The target is a bacterial helical backbone metal receptor.

Target sequence: KENLITPNPKLRACYLIWKDPYMTVGADTFIHDMLSHCGFENVFGNQLRYPVITVDDIRKANPSHLFLSSEPYPFSEKHIEALQKEFPITNIQFV

Starting nanobody, numbered sequentially along the chain: QVQLVESGGGLVQAGGSLRLSCAASGFTDGIILMGWYRQAPGKEREFVAAILTESETTYYADSVKGRFTISRDNAKNTVYLQMNSLKPEDTAVYYCAVLIIYRTGGEYAYRYWGQGTQVTVSS

Co-folded model of the target and the binder:
């Protein structure tokens, strides 16, 4: 008999750095590497550079976590509130 | 340090056209997005248009689609906003902004704004 040990799946995250339009981070970025080291899978890690994404793109990717940068875009509590309405079960927090 | 200088604003009659320019100077390597935003008195600053420097893909607010066009010149340090079919509702101070990412020992992201240029559309 064979005993396979599967590691726990990484939590799935989307990291936003800009709004109007929304922008995220791809696989070749420092933030992508940091997400991986912290145990997160970047849901846009199949893209490069700093992709523009929509709310629908985030919904399709279905992350469990949505991280909002403090810069360069000054995300604030109103942005969390708006995003929480779009993503009611997602953990949304500043980083 | 990056500096942004907008020009091309002014007074125009409804239905008219204006062309705004924004010249970026200083240490401009790493600009990945250039955009136009506007603020009318008593209102929050709102998105107008943006262009990605690498792909030159453009994005527009719904209120300006079909009337405004954002573009860059080949020098890559100047962005333009061609505004046609202007309406009194377009009256605002128009600001240029850039997103810059520097990749030295990590990634450092910055946002810079210009000082703005007034656009006034009379009926």
């Amino acid at each position: 008999k064979e005993n396979l040990i599967t590691p726990n799946p990484k939590l799935r995250a989307c990291y936003l750095i800009w709004k109007d339009p929304y922008m995220t981070v791809g696989a070749d970025t420092f933030i992508h590497d940091m997400l991986s080291h912290c145990g997160f899978e970047n849901v846009f890690g199949n893209q490069l550079r700093y992709p523009v994404i929509t709310v629908d793109d985030i919904r399709k990717a279905n992350p469990s976590h949505l991280f909002l940068s403090s810069e360069p875009y000054p995300f604030s509590e109103k942005h969390i509130e708006a995003l929480q309405k779009e993503f009611p079960i997602t953990n949304i927090q500043f980083v | 340090q990056v500096q942004l200088v907008e020009s091309g604003g002014g007074l125009v009659q409804a239905g008219g056209s204006l062309r705004l320019s924004c010249a970026a100077s200083g240490f401009t390597d790493g600009i990945i997005l250039m955009g136009w935003y506007r603020q009318a008195p008593g209102k929050e600053r709102e998105f107008v248009a943006a262009i990605l420097t690498e792909s030159e893909t453009t994005y527009y607010a719904d209120s300006v689609k079909g009337r405004f066009t954002i573009s860059r010149d080949n020098a890559k340090n100047t962005v333009y906003l061609q505004m046609n079919s202007l309406k009194p509702e377009d009256t605002a101070v128009y600001y240029c902004a850039v997103l810059i990412i520097y990749r030295t020992g990590g990634e450092y992201a910055y946002r810079y704004w210009g000082q703005g240029t007034q656009v006034t559309v009379s009926s």

Every structure and binding effect described here is predicted by computation rather than measured in a laboratory.

Could you tell me whether I101->V makes this nanobody a weaker binder of the target?

Prediction: Yes, a weaker binder, so the starting design remains the parent sequence, the best so far and the basis for the next trial. I101 in CDR3 rests against target Y50, and so does valine. Being one carbon smaller, valine may cover the ring less well, though the contacts show no clear difference.

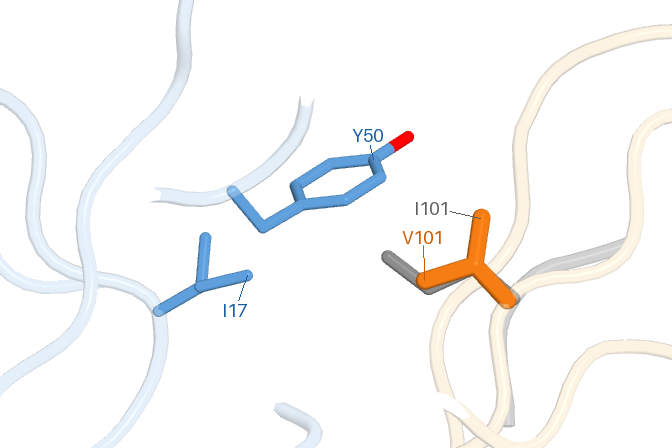
I101->V beside target I17 and Y50, with the old side chain gray, the new one orange and target residues blue. These views use one predicted model apiece and draw its polar contacts as dashes; only those that persist from model to model count as bonds in the text.

Does the L99->W variant lose or gain affinity relative to the parent sequence?

Prediction: It loses a great deal of modelled affinity, and L99 stays. This CDR3 leucine nestles against target W18, M23 and P72. With tryptophan, the nanobody has no reliable placement on the target, suggesting that the double ring is too large for this hydrophobic patch.

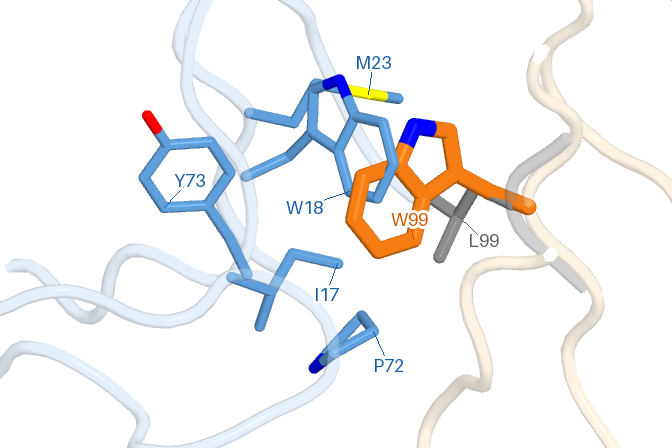
L99->W laid onto the parent's pose, near target W18, M23 and P72.

L33->F: good idea or bad idea for binding?

Prediction: Bad idea; computed binding drops sharply, and L33 is kept. From CDR1, the leucine touches target W18, P21 and M23. Phenylalanine is also hydrophobic, but it leaves the binding arrangement uncertain, perhaps because a rigid, flat ring cannot fit where a branched chain does.

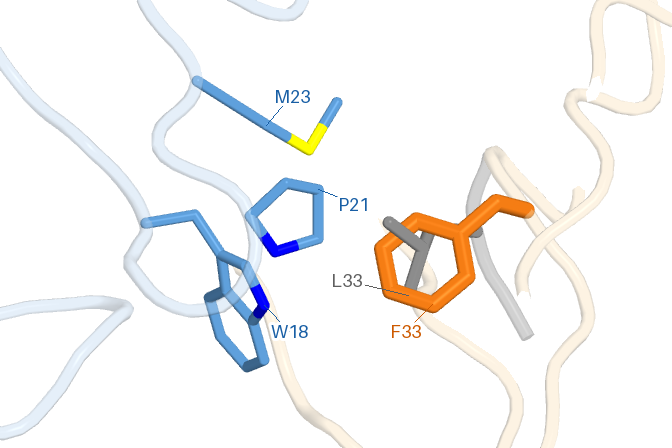
L33->F beside target W18, P21 and M23.

If the R111->Y variant were made, would it lose grip on the target?

Prediction: Yes, its grip is expected to loosen greatly, so the parent sequence stands. R111 in CDR3 lies along target W18, P72 and P74. Tyrosine often suits such ring-shaped neighbours, yet no convincing complex emerges. There may be too little room for its own ring.

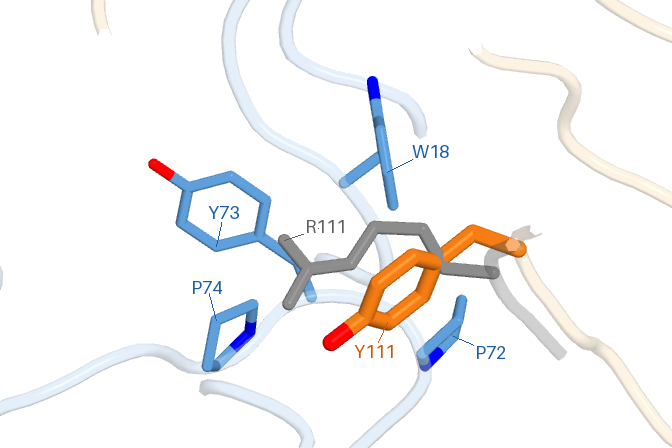
R111->Y beside target W18, P72, Y73 and P74.

I was wondering, does Y59->W make this a weaker binder?

Prediction: Yes, far weaker in the model, and Y59 remains. This CDR2 tyrosine leans on target P21 and V52, whereas the tryptophan variant cannot be placed with confidence. Aromatic character alone seems insufficient, and either the wider ring or the missing hydroxyl could be responsible.

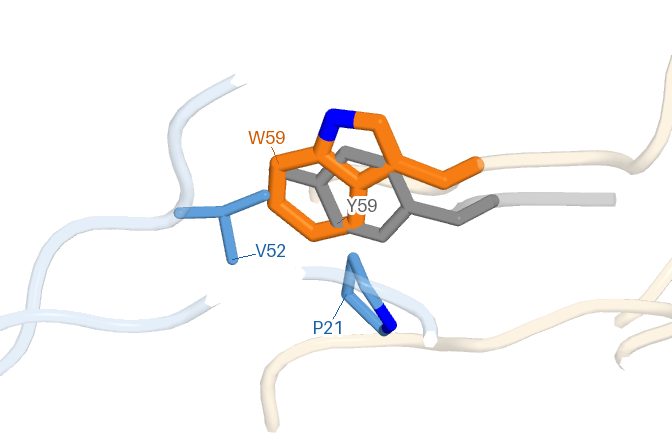
Y59->W beside target P21 and V52.

I'd be thankful to know: does R111->F lose or gain affinity against the parent sequence?

Prediction: It loses predicted affinity heavily and is set aside. Arginine's contacts with target W18, P72 and P74 give way to an unresolved complex. Phenylalanine is tyrosine without the hydroxyl, so that group is unlikely to explain the tyrosine result.

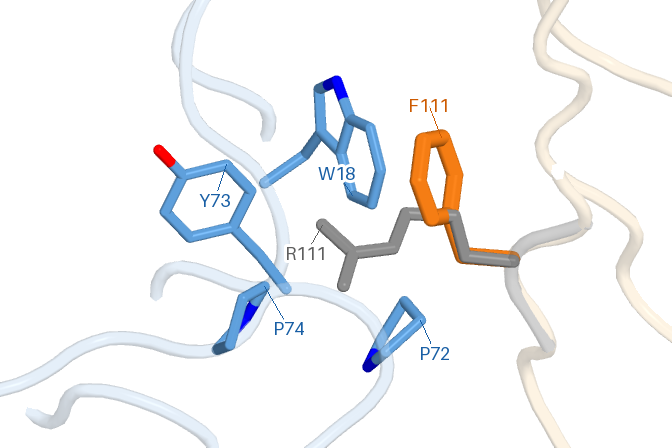
R111->F beside target W18, P72, Y73 and P74.

How about L33->I, L99->M, G106->V and R111->W together: good or bad for binding?

Prediction: Bad; modelled binding falls steeply, and none is adopted. In the parent sequence, L33, L99 and R111 all meet target W18, while G106 in CDR3 grazes target F30. The variant has no dependable pose. Reshaping so much around one tryptophan may spoil the fit, but no single replacement can be blamed.

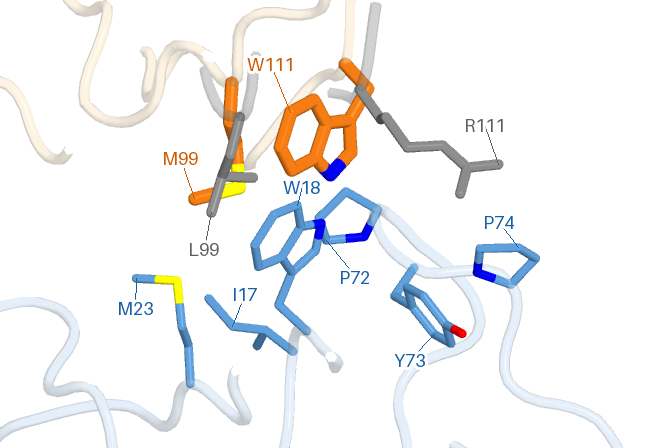
R111->W and L99->M near target W18, M23, P72 and P74.

Would the nanobody lose grip with V98->G?

Prediction: Yes, its computed grip loosens severely, so V98 stays. This CDR3 valine only brushes target W18, which hardly explains why the variant lacks a settled pose. Glycine makes a backbone more flexible, so the valine may matter by supporting the base of the loop.

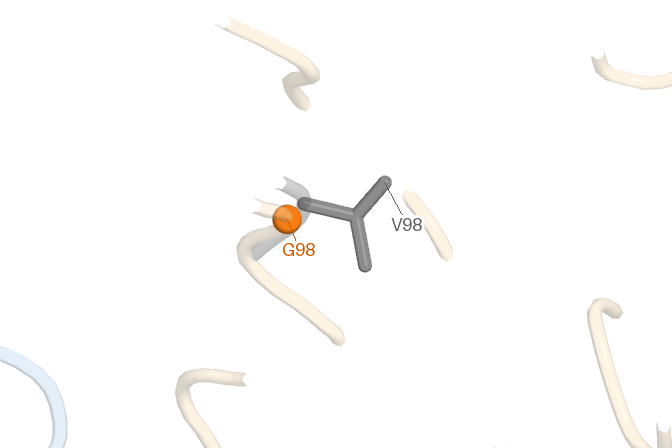
V98->G, with no target residue close enough to be drawn.

Might E107->T make the nanobody a weaker binder?

Prediction: Yes, a much weaker one is expected, and E107 is retained. This CDR3 glutamate sits against target T29 and F30, and forms hydrogen bonds with target Y50 and the backbone of F30 and I31. Threonine gives no trustworthy complex. Short and uncharged, it probably cannot span the partners that the carboxylate reaches.

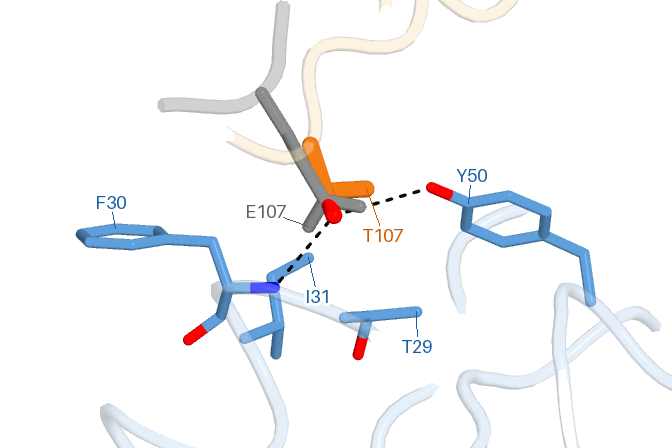
E107->T beside target T29, F30, I31 and Y50.

Would you tell me whether R111->K loses or gains affinity?

Prediction: It loses much of its computed affinity, leaving the parent sequence unchanged. Lysine keeps the positive charge but lacks arginine's flat end group, and no reliable arrangement replaces the packing against target W18, P72 and P74. Charge alone does not appear to be what this position needs.

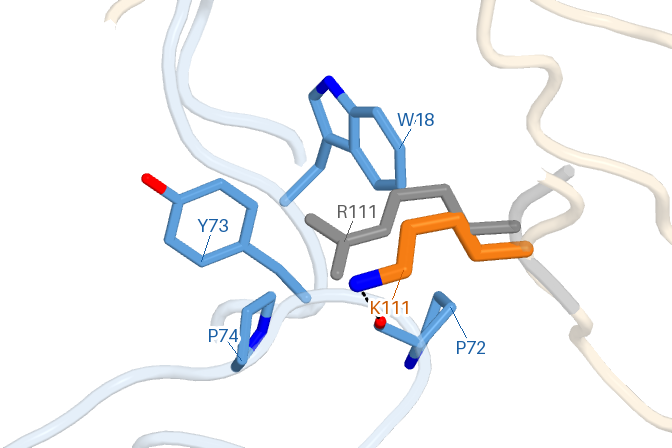
R111->K beside target W18, P72, Y73 and P74.

Hey, L99->E: good idea or bad idea?

Prediction: Bad idea; predicted binding plunges, and the leucine stays. Glutamate would bring a charge to the nonpolar surface of target W18, M23 and P72 that leucine covers. The cost of stripping water from that charge may be why the variant finds no clear pose.

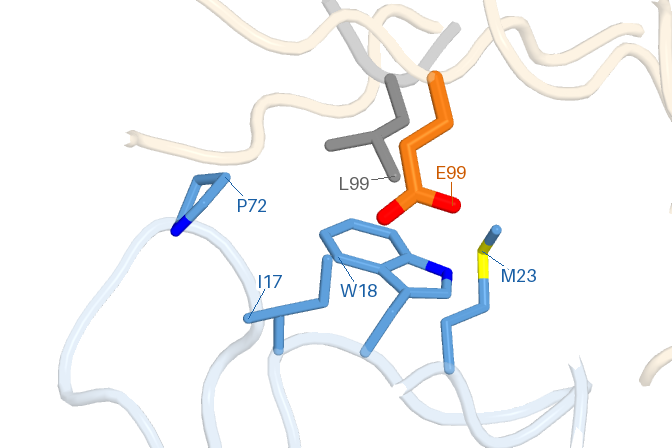
L99->E beside target I17, W18, M23 and P72.

If T57->D, I101->V, G106->R and A109->L were made together, would the nanobody lose grip?

Prediction: No, its modelled grip tightens, and this variant becomes the parent sequence. In CDR3, A109 reaches only target P72, whereas leucine also reaches I17 and Y50. R106 lies against target F30, which glycine merely skims. V101 keeps the contact with target Y50, and position 57 in CDR2 has no lasting target contact before or after.

Elsewhere, binder L33 and F47 lose touch with target P21, and binder Y37 loses its hydrogen bond to the target D20 backbone. The added CDR3 packing plausibly outweighs these losses and the valine that is unfavorable alone, but the trial does not separate the contributions.

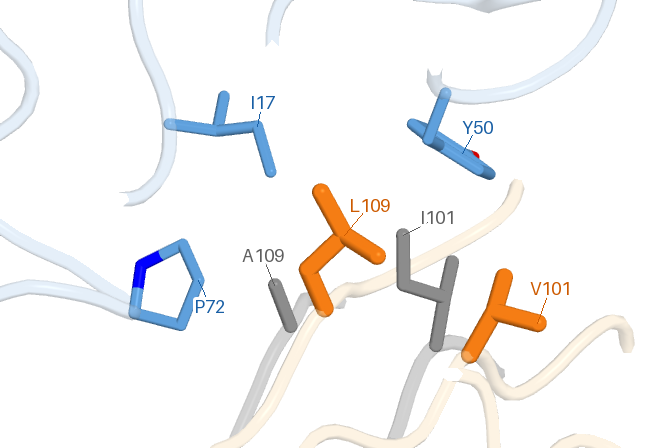
A109->L and I101->V beside target I17, Y50 and P72.

I was wondering whether L52->F, Y59->N, L99->W and Y110->F together make a weaker binder?

Prediction: Yes, far weaker as computed, and all are discarded. In the parent sequence, CDR2 residues L52 and Y59 meet target V52, with Y59 also on target P21. Binder L99 contacts target W18 and P72, and Y110 in CDR3 just reaches that proline. The variant cannot be positioned reliably. L99->W is a likely contributor given its result alone, although the others may also hurt.

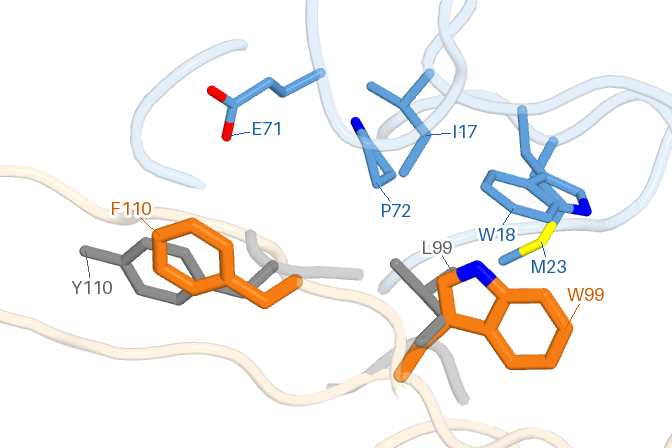
L99->W and Y110->F near target W18, M23, E71 and P72.

Does combining I32->T, L33->W, E54->D and Y110->E lose or gain affinity?

Prediction: It loses predicted affinity by a wide margin, so the parent sequence holds. Beforehand, I32 in CDR1 touches target Y50, L33 touches target W18, E54 in CDR2 forms a salt bridge with target R49, and Y110 grazes target P72. Afterward, no credible complex forms. A large ring at 33 echoes L33->F, and the shorter acid might strain the salt bridge, but neither effect is isolated.

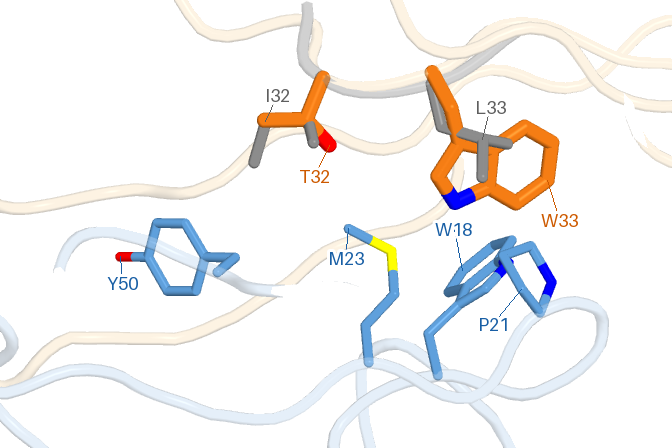
L33->W and I32->T laid onto the parent's pose, near target W18, P21, M23 and Y50.

And E107->I: good or bad for binding?

Prediction: Bad; modelled binding drops a long way, and E107 stays. In this parent sequence, the glutamate contacts target T29 and hydrogen bonds to target Y50. Isoleucine's side chain cannot form that bond, which may help explain why the variant's pose is undetermined.

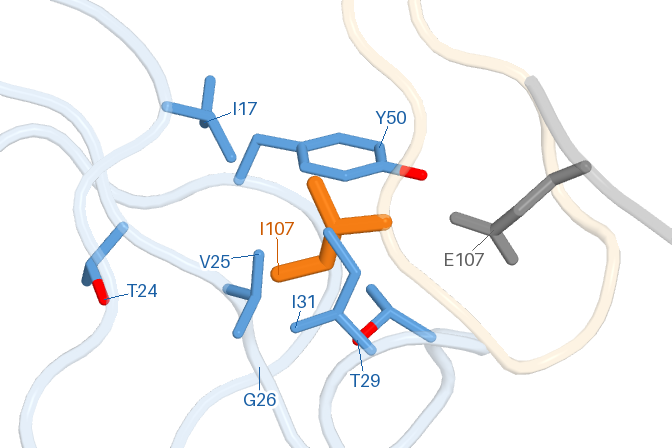
E107->I laid onto the parent's pose, near target T29, I31 and Y50.

If R111->G were made, would the grip on the target slacken?

Prediction: No, the grip is expected to tighten, and G111 joins the parent sequence. Arginine rests on target W18 and P74, while glycine only brushes W18 and P72. The gains appear elsewhere: framework Y37 hydrogen bonds to target W18 and the D20 backbone, and binder L33 regains target P21.

Removing the side chain may let the nanobody settle more closely around target W18. That would fit the poor results with the much larger tyrosine, phenylalanine and lysine, although those trials use an earlier parent sequence.

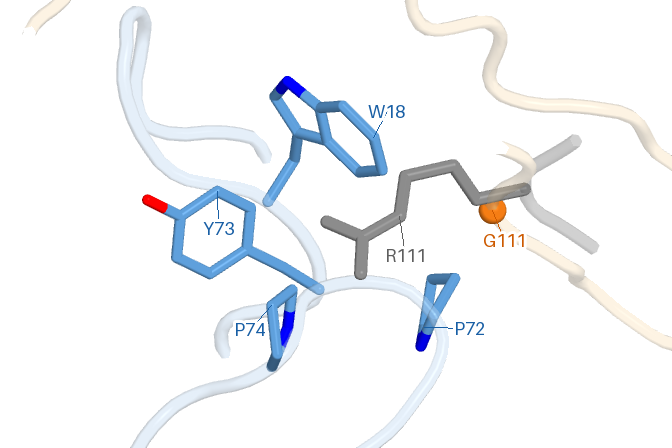
R111->G beside target W18, P72, Y73 and P74.

Could you say whether E107->Y makes this a weaker binder?

Prediction: Yes, much weaker in the model, so glutamate is kept. Here E107 has a salt bridge with target R49 and a hydrogen bond to target Y50. Tyrosine lies against target D28, T29, R49 and Y50, and its backbone hydrogen bonds to Y50 and to the backbone of D28 and F30. Binder R106 gains contacts with target A27 and D28, and binder Y37 now presses against target W18.

However, the salt bridge at 107 disappears, as do the links from binder L33, Y37 and Y59 to target P21, D20 and V52, respectively. The new local contacts seem to come at the expense of the wider fit.

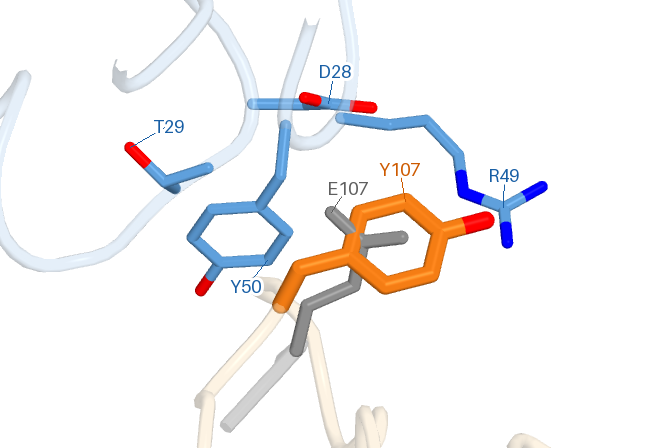
E107->Y with the old binder laid onto the new pose, near target D28, T29, R49 and Y50.

I'd be grateful to learn: does L52->V lose or gain affinity relative to the parent sequence?

Prediction: It gains computed affinity and is carried forward. The binder's CDR2 leucine packs against target V52, while the shorter valine makes only glancing contact. No new interaction explains the gain. A compact side chain may simply be easier to accommodate.

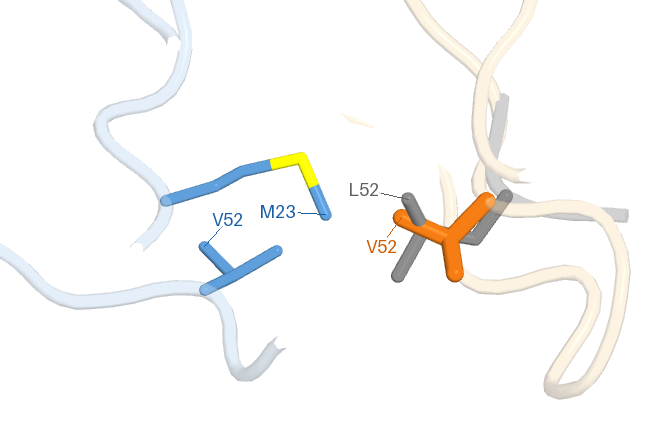
Binder L52->V beside target M23 and V52.

I100->T: good idea or bad idea for binding?

Prediction: Neither, really. Predicted binding holds about steady, and the parent sequence keeps I100. Neither side chain at this CDR3 position makes a persistent target contact, which may be why a polar replacement is tolerated. The salt bridge between binder E54 and target R49 is lost without an evident net cost.

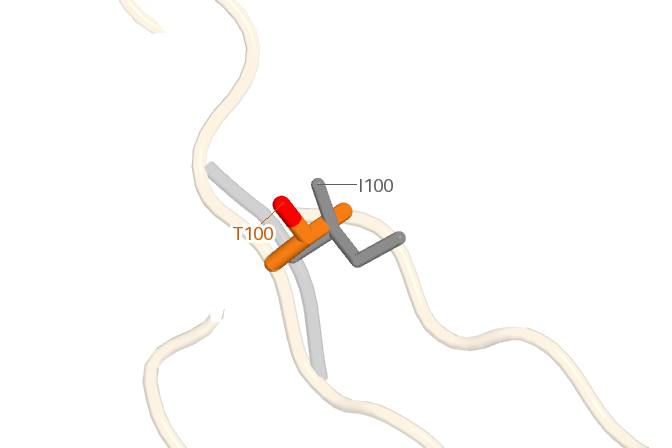
I100->T, with no target residue close enough to be drawn.

Which design comes out best overall?

Prediction: The one carrying L52->V, T57->D, I101->V, G106->R, A109->L and R111->G. It is predicted to bind far better than the starting nanobody, and its interface is modelled with confidence.

Final sequence: QVQLVESGGGLVQAGGSLRLSCAASGFTDGIILMGWYRQAPGKEREFVAAIVTESEDTYYADSVKGRFTISRDNAKNTVYLQMNSLKPEDTAVYYCAVLIVYRTGREYLYGYWGQGTQVTVSS

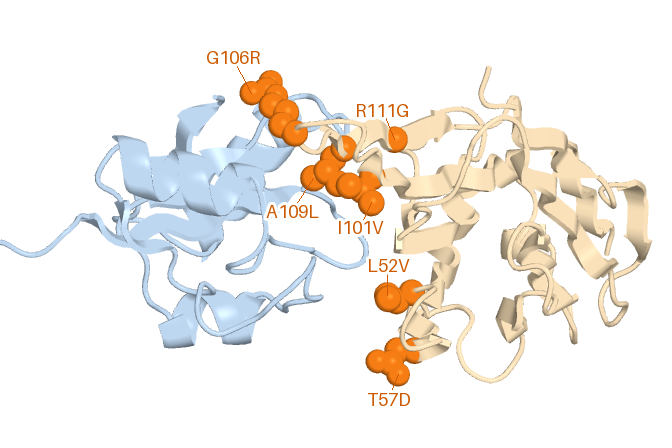
The whole final complex, with the target pale blue, the binder pale orange and side chains that differ from the start as orange spheres.

What does this target want from a binder?

The predictions favor a close fit around target W18 and its neighbours P21, M23 and P72. Binder L33 and L99 supply medium-sized hydrophobic side chains, with A97 and W113 also against that tryptophan. Binder Y37 hydrogen bonds to target W18 and the D20 backbone, and glycine at 111 appears to leave room for this arrangement.

Around target Y50 and F30, they favor glutamate at binder position 107, hydrogen bonding to the Y50 side chain and F30 backbone. The binder's aliphatic I32, V101 and L109 gather on target Y50, and R106 lies on target F30, though the replacements at 101, 106 and 109 are supported only as part of a group. In CDR2, tyrosine at 59 covers target P21 and V52, and valine is preferred to leucine at binder position 52. Binder E44 and E54 form salt bridges with target K78 and R49, respectively, although the latter may be dispensable.

The predictions disfavor phenylalanine at binder position 33, tryptophan at 59 or 99, an acid at 99, glycine at 98, an aromatic residue or lysine at 111, and threonine, isoleucine or tyrosine at 107. They reward the fit of the whole interface, which can improve even when the replaced residue itself touches the target less.